Q: The target is a helicase associated domain-containing protein from Microbacteriaceae: MLLYEAFTELEGRTPRESTRARATLSDDERHLGEWARYQRRHEKQLNVYQHARLDVSPAFAWDIRAAAWERSFETCLAHRARTGKLPRLNGADPEEFALARWLGRQLRELQLGRLDATRGRQLEALLRR

The starting binder is an antibody Fv: VH: EVQLVESGGGLIQPGGSLRLSCVVSGFELLFYEMSWIRQAPGKGLEWVSVIFFDGDAKYADSVKGRFTISRDSSQNTLYLQMNSLRAEDTAVYYCARLGVDLAAWGQGTLVTVSS VL: DIQMTQSPSPLSASVGDRVTITCQASQDISKYLNWYQQKPGKAPKLLIHDASTLQAGVPSRFSGSGSGTDFTFTISSLQPEDIATYYCQQGYTSRVTFGGGTKVEIK

The two are predicted to dock like this:
Amino acid sequence: MLLYEAFTELEGRTPRESTRARATLSDDERHLGEWARYQRRHEKQLNVYQHARLDVSPAFAWDIRAAAWERSFETCLAHRARTGKLPRLNGADPEEFALARWLGRQLRELQLGRLDATRGRQLEALLRR
Amino acid sequence: EVQLVESGGGLIQPGGSLRLSCVVSGFELLFYEMSWIRQAPGKGLEWVSVIFFDGDAKYADSVKGRFTISRDSSQNTLYLQMNSLRAEDTAVYYCARLGVDLAAWGQGTLVTVSS
Amino acid sequence: DIQMTQSPSPLSASVGDRVTITCQASQDISKYLNWYQQKPGKAPKLLIHDASTLQAGVPSRFSGSGSGTDFTFTISSLQPEDIATYYCQQGYTSRVTFGGGTKVEIK
């Protein structure tokens, strides 16, 4: 836990967990990523303190897909607050381009009825601004 | 079941104005970037305009200042107001949803600008 | 704006031939290029998005490849129903642009 949080604070990102690119990772990063995957696999084996410590960690996430979705949504809000506009397909700015592609996919999934009600309300509120 | 139906095309004199409409069904246009694409007789496809999710718009240089894209989400309708029409604006105008993997096009409406 | 240059235009081939159409972008657009088929009097139909991903229901004889500036569209064995004009389109910027088109005809 402490090493995972220290890595995240120092690097500005969580340890990579990719098995495909594993040979390119340092030993320390690889071990931290493997540790995180192990905790998720063995959640039921943790005592109450261990589970609570992971729950409140600013670095660790039980559901990395949900956390990634929330980060992308918050980045859209920040972009709009900063620029007054939603992200555009802007190849000159790779971060904006990726975010615009992400947003487009989410709005399509919303229209197709493939998002949960909470995410749907968040996106609809984003459009109303 | 997705349909886009353009209307409002016709014959108009240079300097005239037309308003194109595109009624969509099978989806809500507010959730998509919507575009107008035109094709002059015997020519290729040319992007004209897009309206974004937040209502902001962009235009091809050839139409900027003369054309205005807009939408009415309560009627599920996209519009193109075309002012100061020129002979080179003669084309079939398509309403399009240009998503990554969910592209949908109407059948187009012909605008002819001739004296 | 990003210029899209298609070749050849036009193209004649026999049924069963492999047909190749190329598209060159004026700048790096990564993989964000689409291919459309347009038959006379009809709206364009999306066949391939993001350089190589086939749309659902598109026959496997159609394929696409490339990234950066150079892209290729291939019909592995031309069929009579493939007579159409084919367009590339970049999806890298909100101001989308199309290639000039390639009319494919049967000899």

How does it sit?

A: Structures and binding effects here are all predicted, with no binder made or tested. H: and L: mark the binder's heavy and light chains, each numbered sequentially, and unprefixed residues are the target's.

The heavy chain lays hydrophobic side chains against helical residues including L107, L110 and L127. Binder aspartates pair with K85, R88, R101 and R108, while CDR-L3 hydrogen-bonds to the loop backbone at L89 and G91.

Q: L:S94, in CDR-L3, bonds to the L89 backbone through both its backbone and its hydroxyl. Is the L:S94R variant predicted to be better, worse or a tie?

A: Far worse. No reliable binding arrangement emerges, so there are no new contacts to read. Arginine may be too large here, and its charge may be unwelcome near R88.

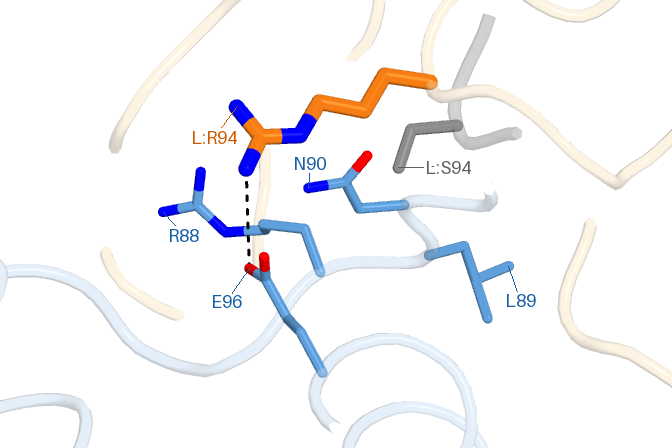
L:S94R near R88, L89 and N90, with the old side chain gray, the new one orange and target residues blue. Here and below, any dashes link polar atoms that lie close in one sampled model; some don't hold up in repeat predictions, and the text doesn't count them.

Q: H:L30, in CDR-H1, has no consistent contact with the target. What does H:L30R do to predicted affinity?

A: It raises it. The arginine forms a salt bridge with E124, probably turning an idle position into a useful one. This variant becomes the baseline.

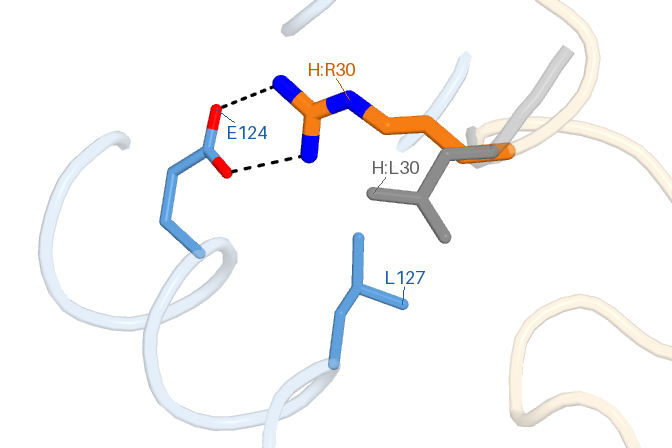
H:L30R with E124 and L127.

Q: Next door, H:F31 rests against L107, L110, Q111 and L127. How would modelled binding shift with H:F31L?

A: It would probably not shift. Leucine keeps L110 and Q111 but loses the other two, so a smaller hydrophobic group seems sufficient. The baseline stays.

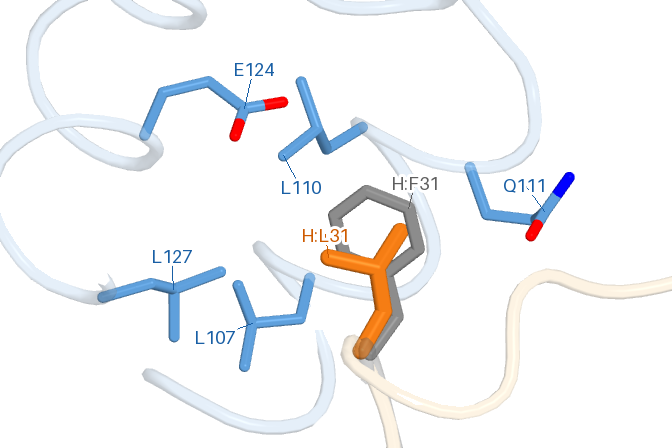
H:F31L beside L107, L110, Q111 and L127.

Q: H:E28, also in CDR-H1, hydrogen-bonds to Q111 through its backbone. Is it true that H:E28T would impair recognition?

A: True, predicted recognition suffers, and the mutation is dropped. Threonine keeps the backbone bond and adds a side-chain bond to Q111. Elsewhere, H:D56 stops packing against K85 and the L:S94 hydroxyl loses L89. The local contacts don't explain the decline.

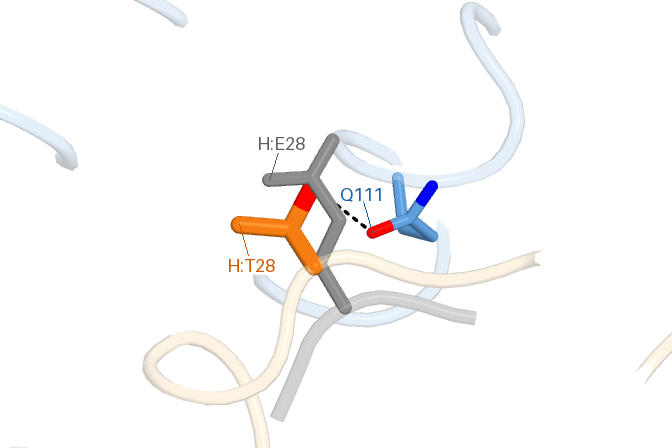
H:E28T beside Q111.

Q: L:G91, in CDR-L3, only grazes L89 and F97. What is the forecast for L:G91F?

A: Better. The new ring packs against F97, likely filling space that glycine leaves empty. The gain comes despite H:F53 losing L103, L:Y32 losing R101 and L:Y92 losing F97. This is the new baseline.

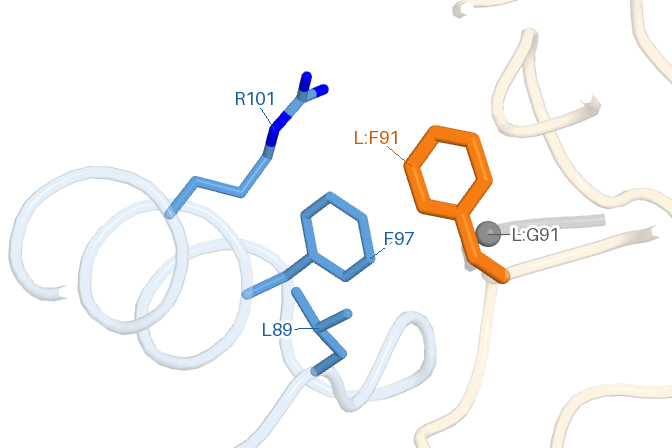
L:G91F with L89, F97 and R101.

Q: L:T93, in the same loop, just brushes L89. What does L:T93D do to computed affinity?

A: Nothing meaningful. Aspartate is equally peripheral and finds no charged partner, which probably explains the tie. Threonine stays.

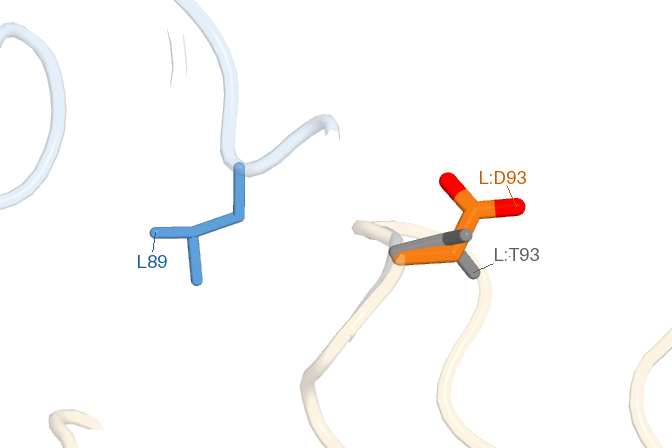
L:T93D near L89.

Q: On this baseline, H:E28 still has its backbone bond to Q111. How would binding shift with H:E28T now?

A: It is expected to hold steady. The backbone bond persists with no added side-chain bond, and H:F53 regains L103. Threonine helps in neither background, so glutamate remains.

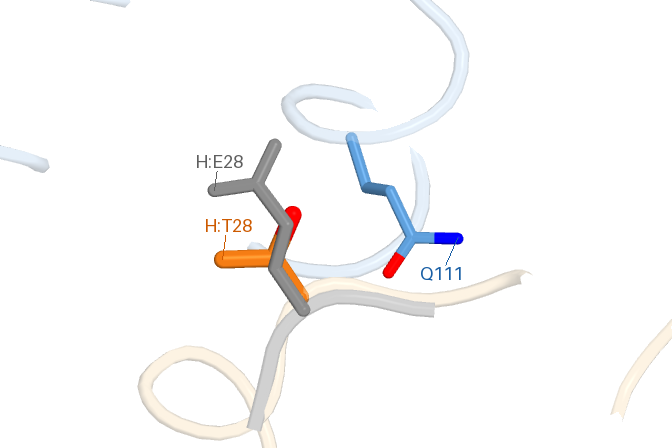
H:E28T and Q111 in the L:G91F background.

Q: H:F31 now contacts L107, L110 and Q111. Would H:F31L impair recognition here?

A: No, predicted recognition stays level. Leucine keeps all three contacts, while H:F53 picks up L103 and H:Y32 loses a hydrogen bond to Q111. Again the aromatic ring looks dispensable, but the baseline is unchanged.

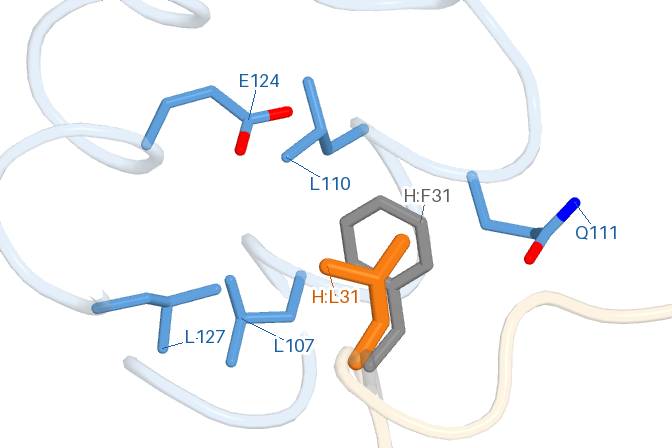
H:F31L near L107, L110 and Q111 in the L:G91F background.

Q: H:D56, in CDR-H2, lies against K85 and forms salt bridges with K85 and R88. How does H:D56H rate in the predictions?

A: Worse, so aspartate stays. Histidine still touches K85, but both bridges vanish, and H:F31 loses L107. A mostly neutral ring probably cannot replace a negative charge beside two basic residues.

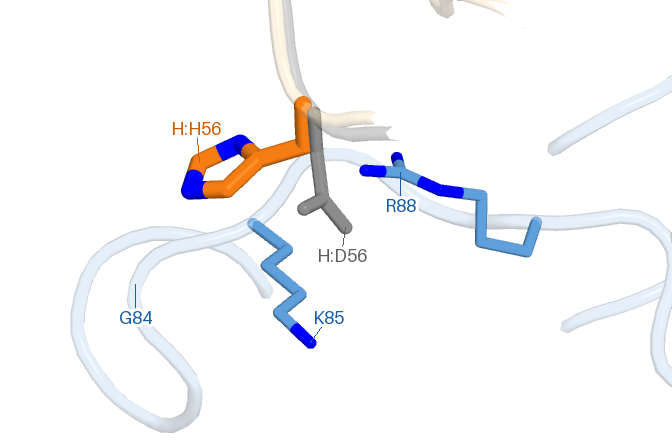
H:D56H with G84, K85 and R88.

Q: L:D50, in CDR-L2, forms a salt bridge with R101. What happens to predicted affinity with L:D50L?

A: It falls sharply, and the variant is discarded. Leucine hardly reaches R101. H:F53 gains L103, but the bridge from H:D101 to R108 and both bonds from L:S94 to L89 disappear. The acid may help position the binder across the whole site.

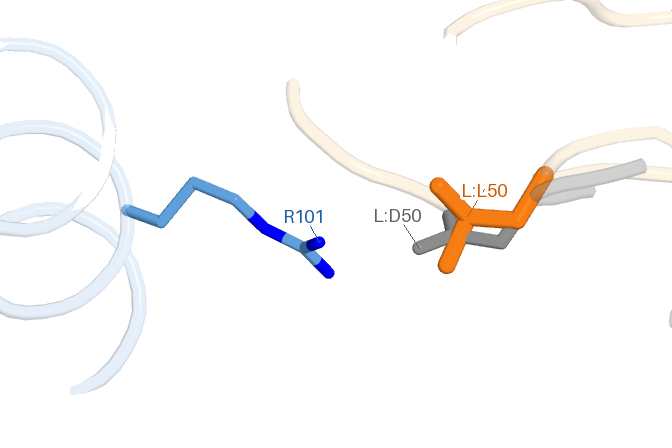
L:D50L beside R101.

Q: L:Y92, in CDR-L3, packs and hydrogen-bonds against the target's G91. How would binding shift with L:Y92R?

A: It would likely weaken a great deal, so tyrosine is kept. Arginine retains the packing and a bond to G91 but loses the backbone-to-backbone bond, while H:F53 gains L103. These modest changes hardly explain so large a drop, though added positive charge may suit this basic surface poorly.

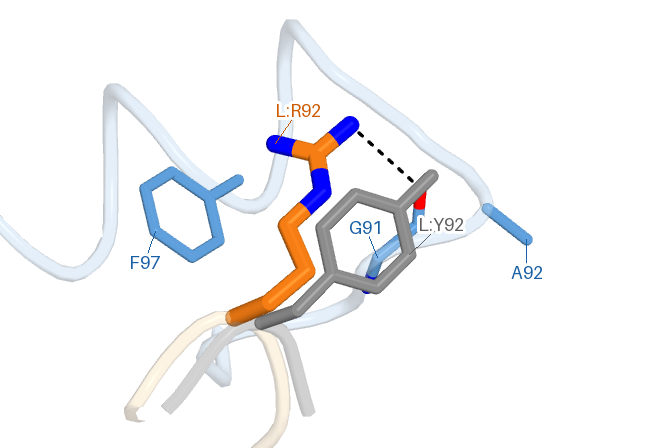
L:Y92R with the target's G91, A92 and F97.

Q: L:F91 sits against F97. Is it true that L:F91W would impair recognition?

A: True, and severely in the prediction. Tryptophan contacts both F97 and R101, L:Y92 regains F97 and H:F53 regains L103. However, the bridge from L:D50 to R101 breaks. The larger ring may crowd that arginine, costing more than the extra packing returns. Phenylalanine stays.

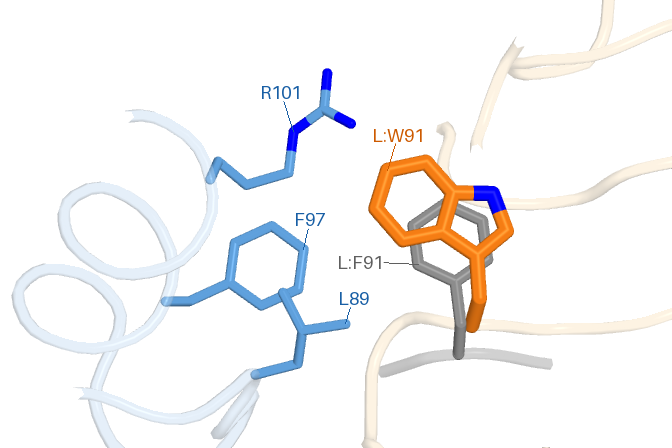
L:F91W among L89, F97 and R101.

Q: H:F52, in CDR-H2, lies against R88. Is H:F52N modelled as better, worse or a tie?

A: Far worse, and it is not kept. Asparagine only skims L86, P87 and R88. H:K58 now touches R88 and H:F53 touches L103, but H:D54 loses its bridge to R88, H:E28 its bond to Q111 and the L:S94 hydroxyl its bond to L89. The ring plausibly supports R88 through a cation–π interaction, holding it near its acidic partners.

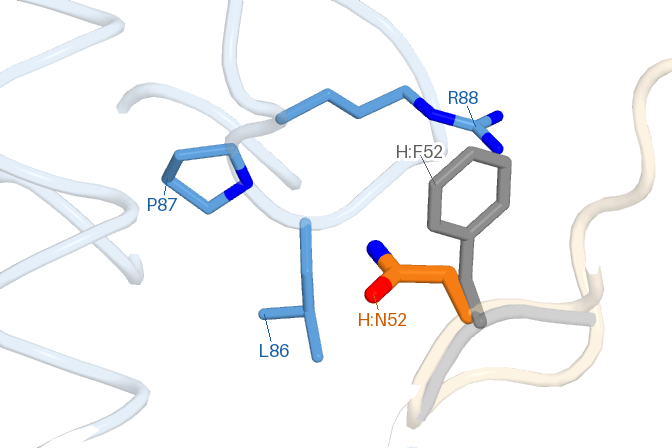
H:F52N with L86, P87 and R88.

Q: H:F31 contacts L107, L110 and Q111, H:F53 in CDR-H2 contacts L107 and L127, and H:L102 in CDR-H3 rests on R108. What do H:F31L, H:F53V and H:L102D together do to predicted affinity?

A: They raise it, and all three enter the baseline. H:L31 keeps its predecessor's partners, H:V53 adds L86, and H:D102 forms a salt bridge with R108. H:V100 gains a backbone bond to R101 and packing against G104 and R105, while H:Y32 loses its bond to Q111.

Smaller hydrophobic groups may let the binder settle closer, and an acid complements R108. H:F31L is neutral alone and the other two are never isolated, so the credit belongs to the combination.

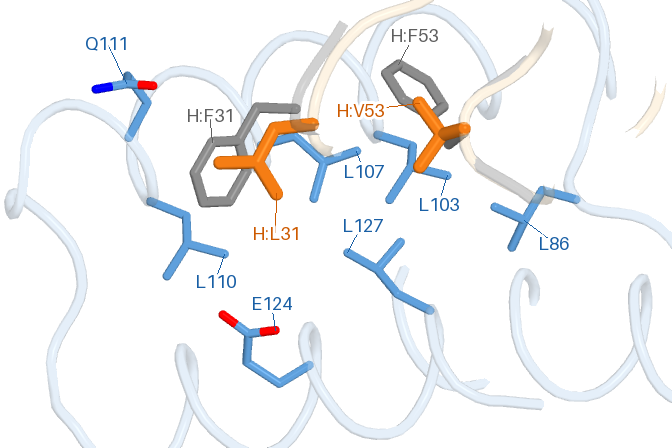
H:F31L and H:F53V with L86, L107, L110, Q111 and L127.

Q: H:R30 pairs with E124, L:F91 now touches L89, F97 and R101, and L:S94 bonds to the L89 backbone. How would binding shift with H:R30F, L:F91L and L:S94A together?

A: It would likely weaken, so the baseline stands. H:F30 loses the bridge and only grazes L127, L:L91 touches just L89, and L:A94 keeps only its backbone bond. L:Y32 regains R101 and L:Y92 regains F97, but H:L31 loses L107, and H:V100 loses G104 and its bond to R101. Each mutation removes an interaction that may matter, and their shares cannot be separated.

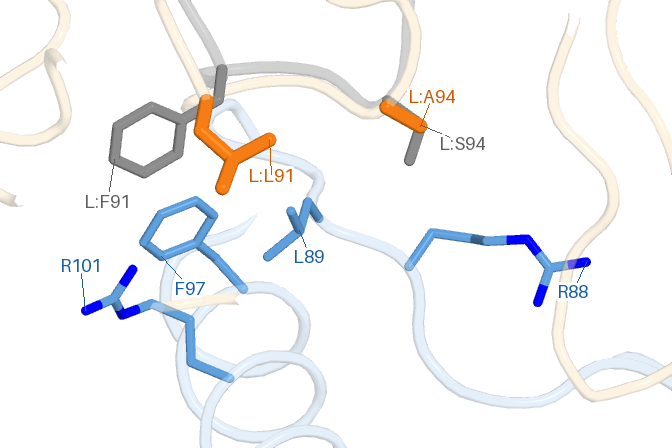
L:F91L and L:S94A with R88, L89, F97 and R101.

Q: Which design is best overall?

A: The one carrying H:L30R, H:F31L, H:F53V, H:L102D and L:G91F. It is predicted to bind far better than the start, with a confidently modelled interface.

Its sequence is: VH: EVQLVESGGGLIQPGGSLRLSCVVSGFELRLYEMSWIRQAPGKGLEWVSVIFVDGDAKYADSVKGRFTISRDSSQNTLYLQMNSLRAEDTAVYYCARLGVDDAAWGQGTLVTVSS VL: DIQMTQSPSPLSASVGDRVTITCQASQDISKYLNWYQQKPGKAPKLLIHDASTLQAGVPSRFSGSGSGTDFTFTISSLQPEDIATYYCQQFYTSRVTFGGGTKVEIK

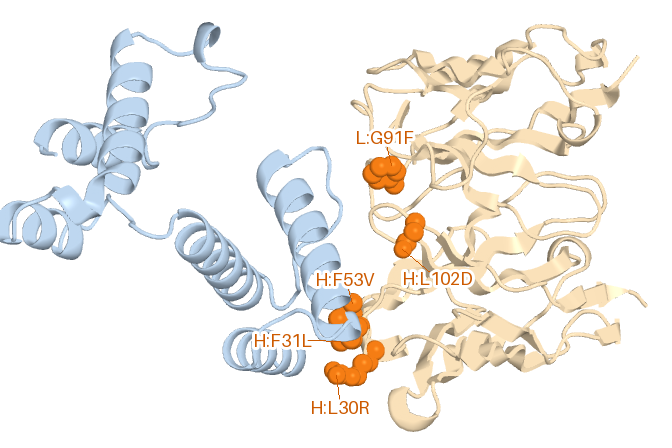
The final complex, with the target pale blue, the binder pale orange and side chains that differ from the start as orange spheres.

Q: What does this target want from a binder?

A: The predictions favor acids facing its basic residues: L:D50 at R101, H:D56 at K85 and R88, H:D54 at R88, and H:D101 and H:D102 at R108. Only the first two are probed individually. Positive charge is favored at H:R30, where E124 offers a partner.

They also favor aromatic rings at H:F52 against R88, L:F91 against F97 and L:Y92 against G91, with small, polar L:S94 bonding to the L89 backbone. Around L107, L110 and L127, the smaller hydrophobic H:L31 and H:V53 suffice.

They disfavor arginine at L:92 or L:94, tryptophan at L:91, and giving up the ring at H:52 or the acids at L:50 and H:56. Extra contacts seem a poor trade when an existing salt bridge is lost.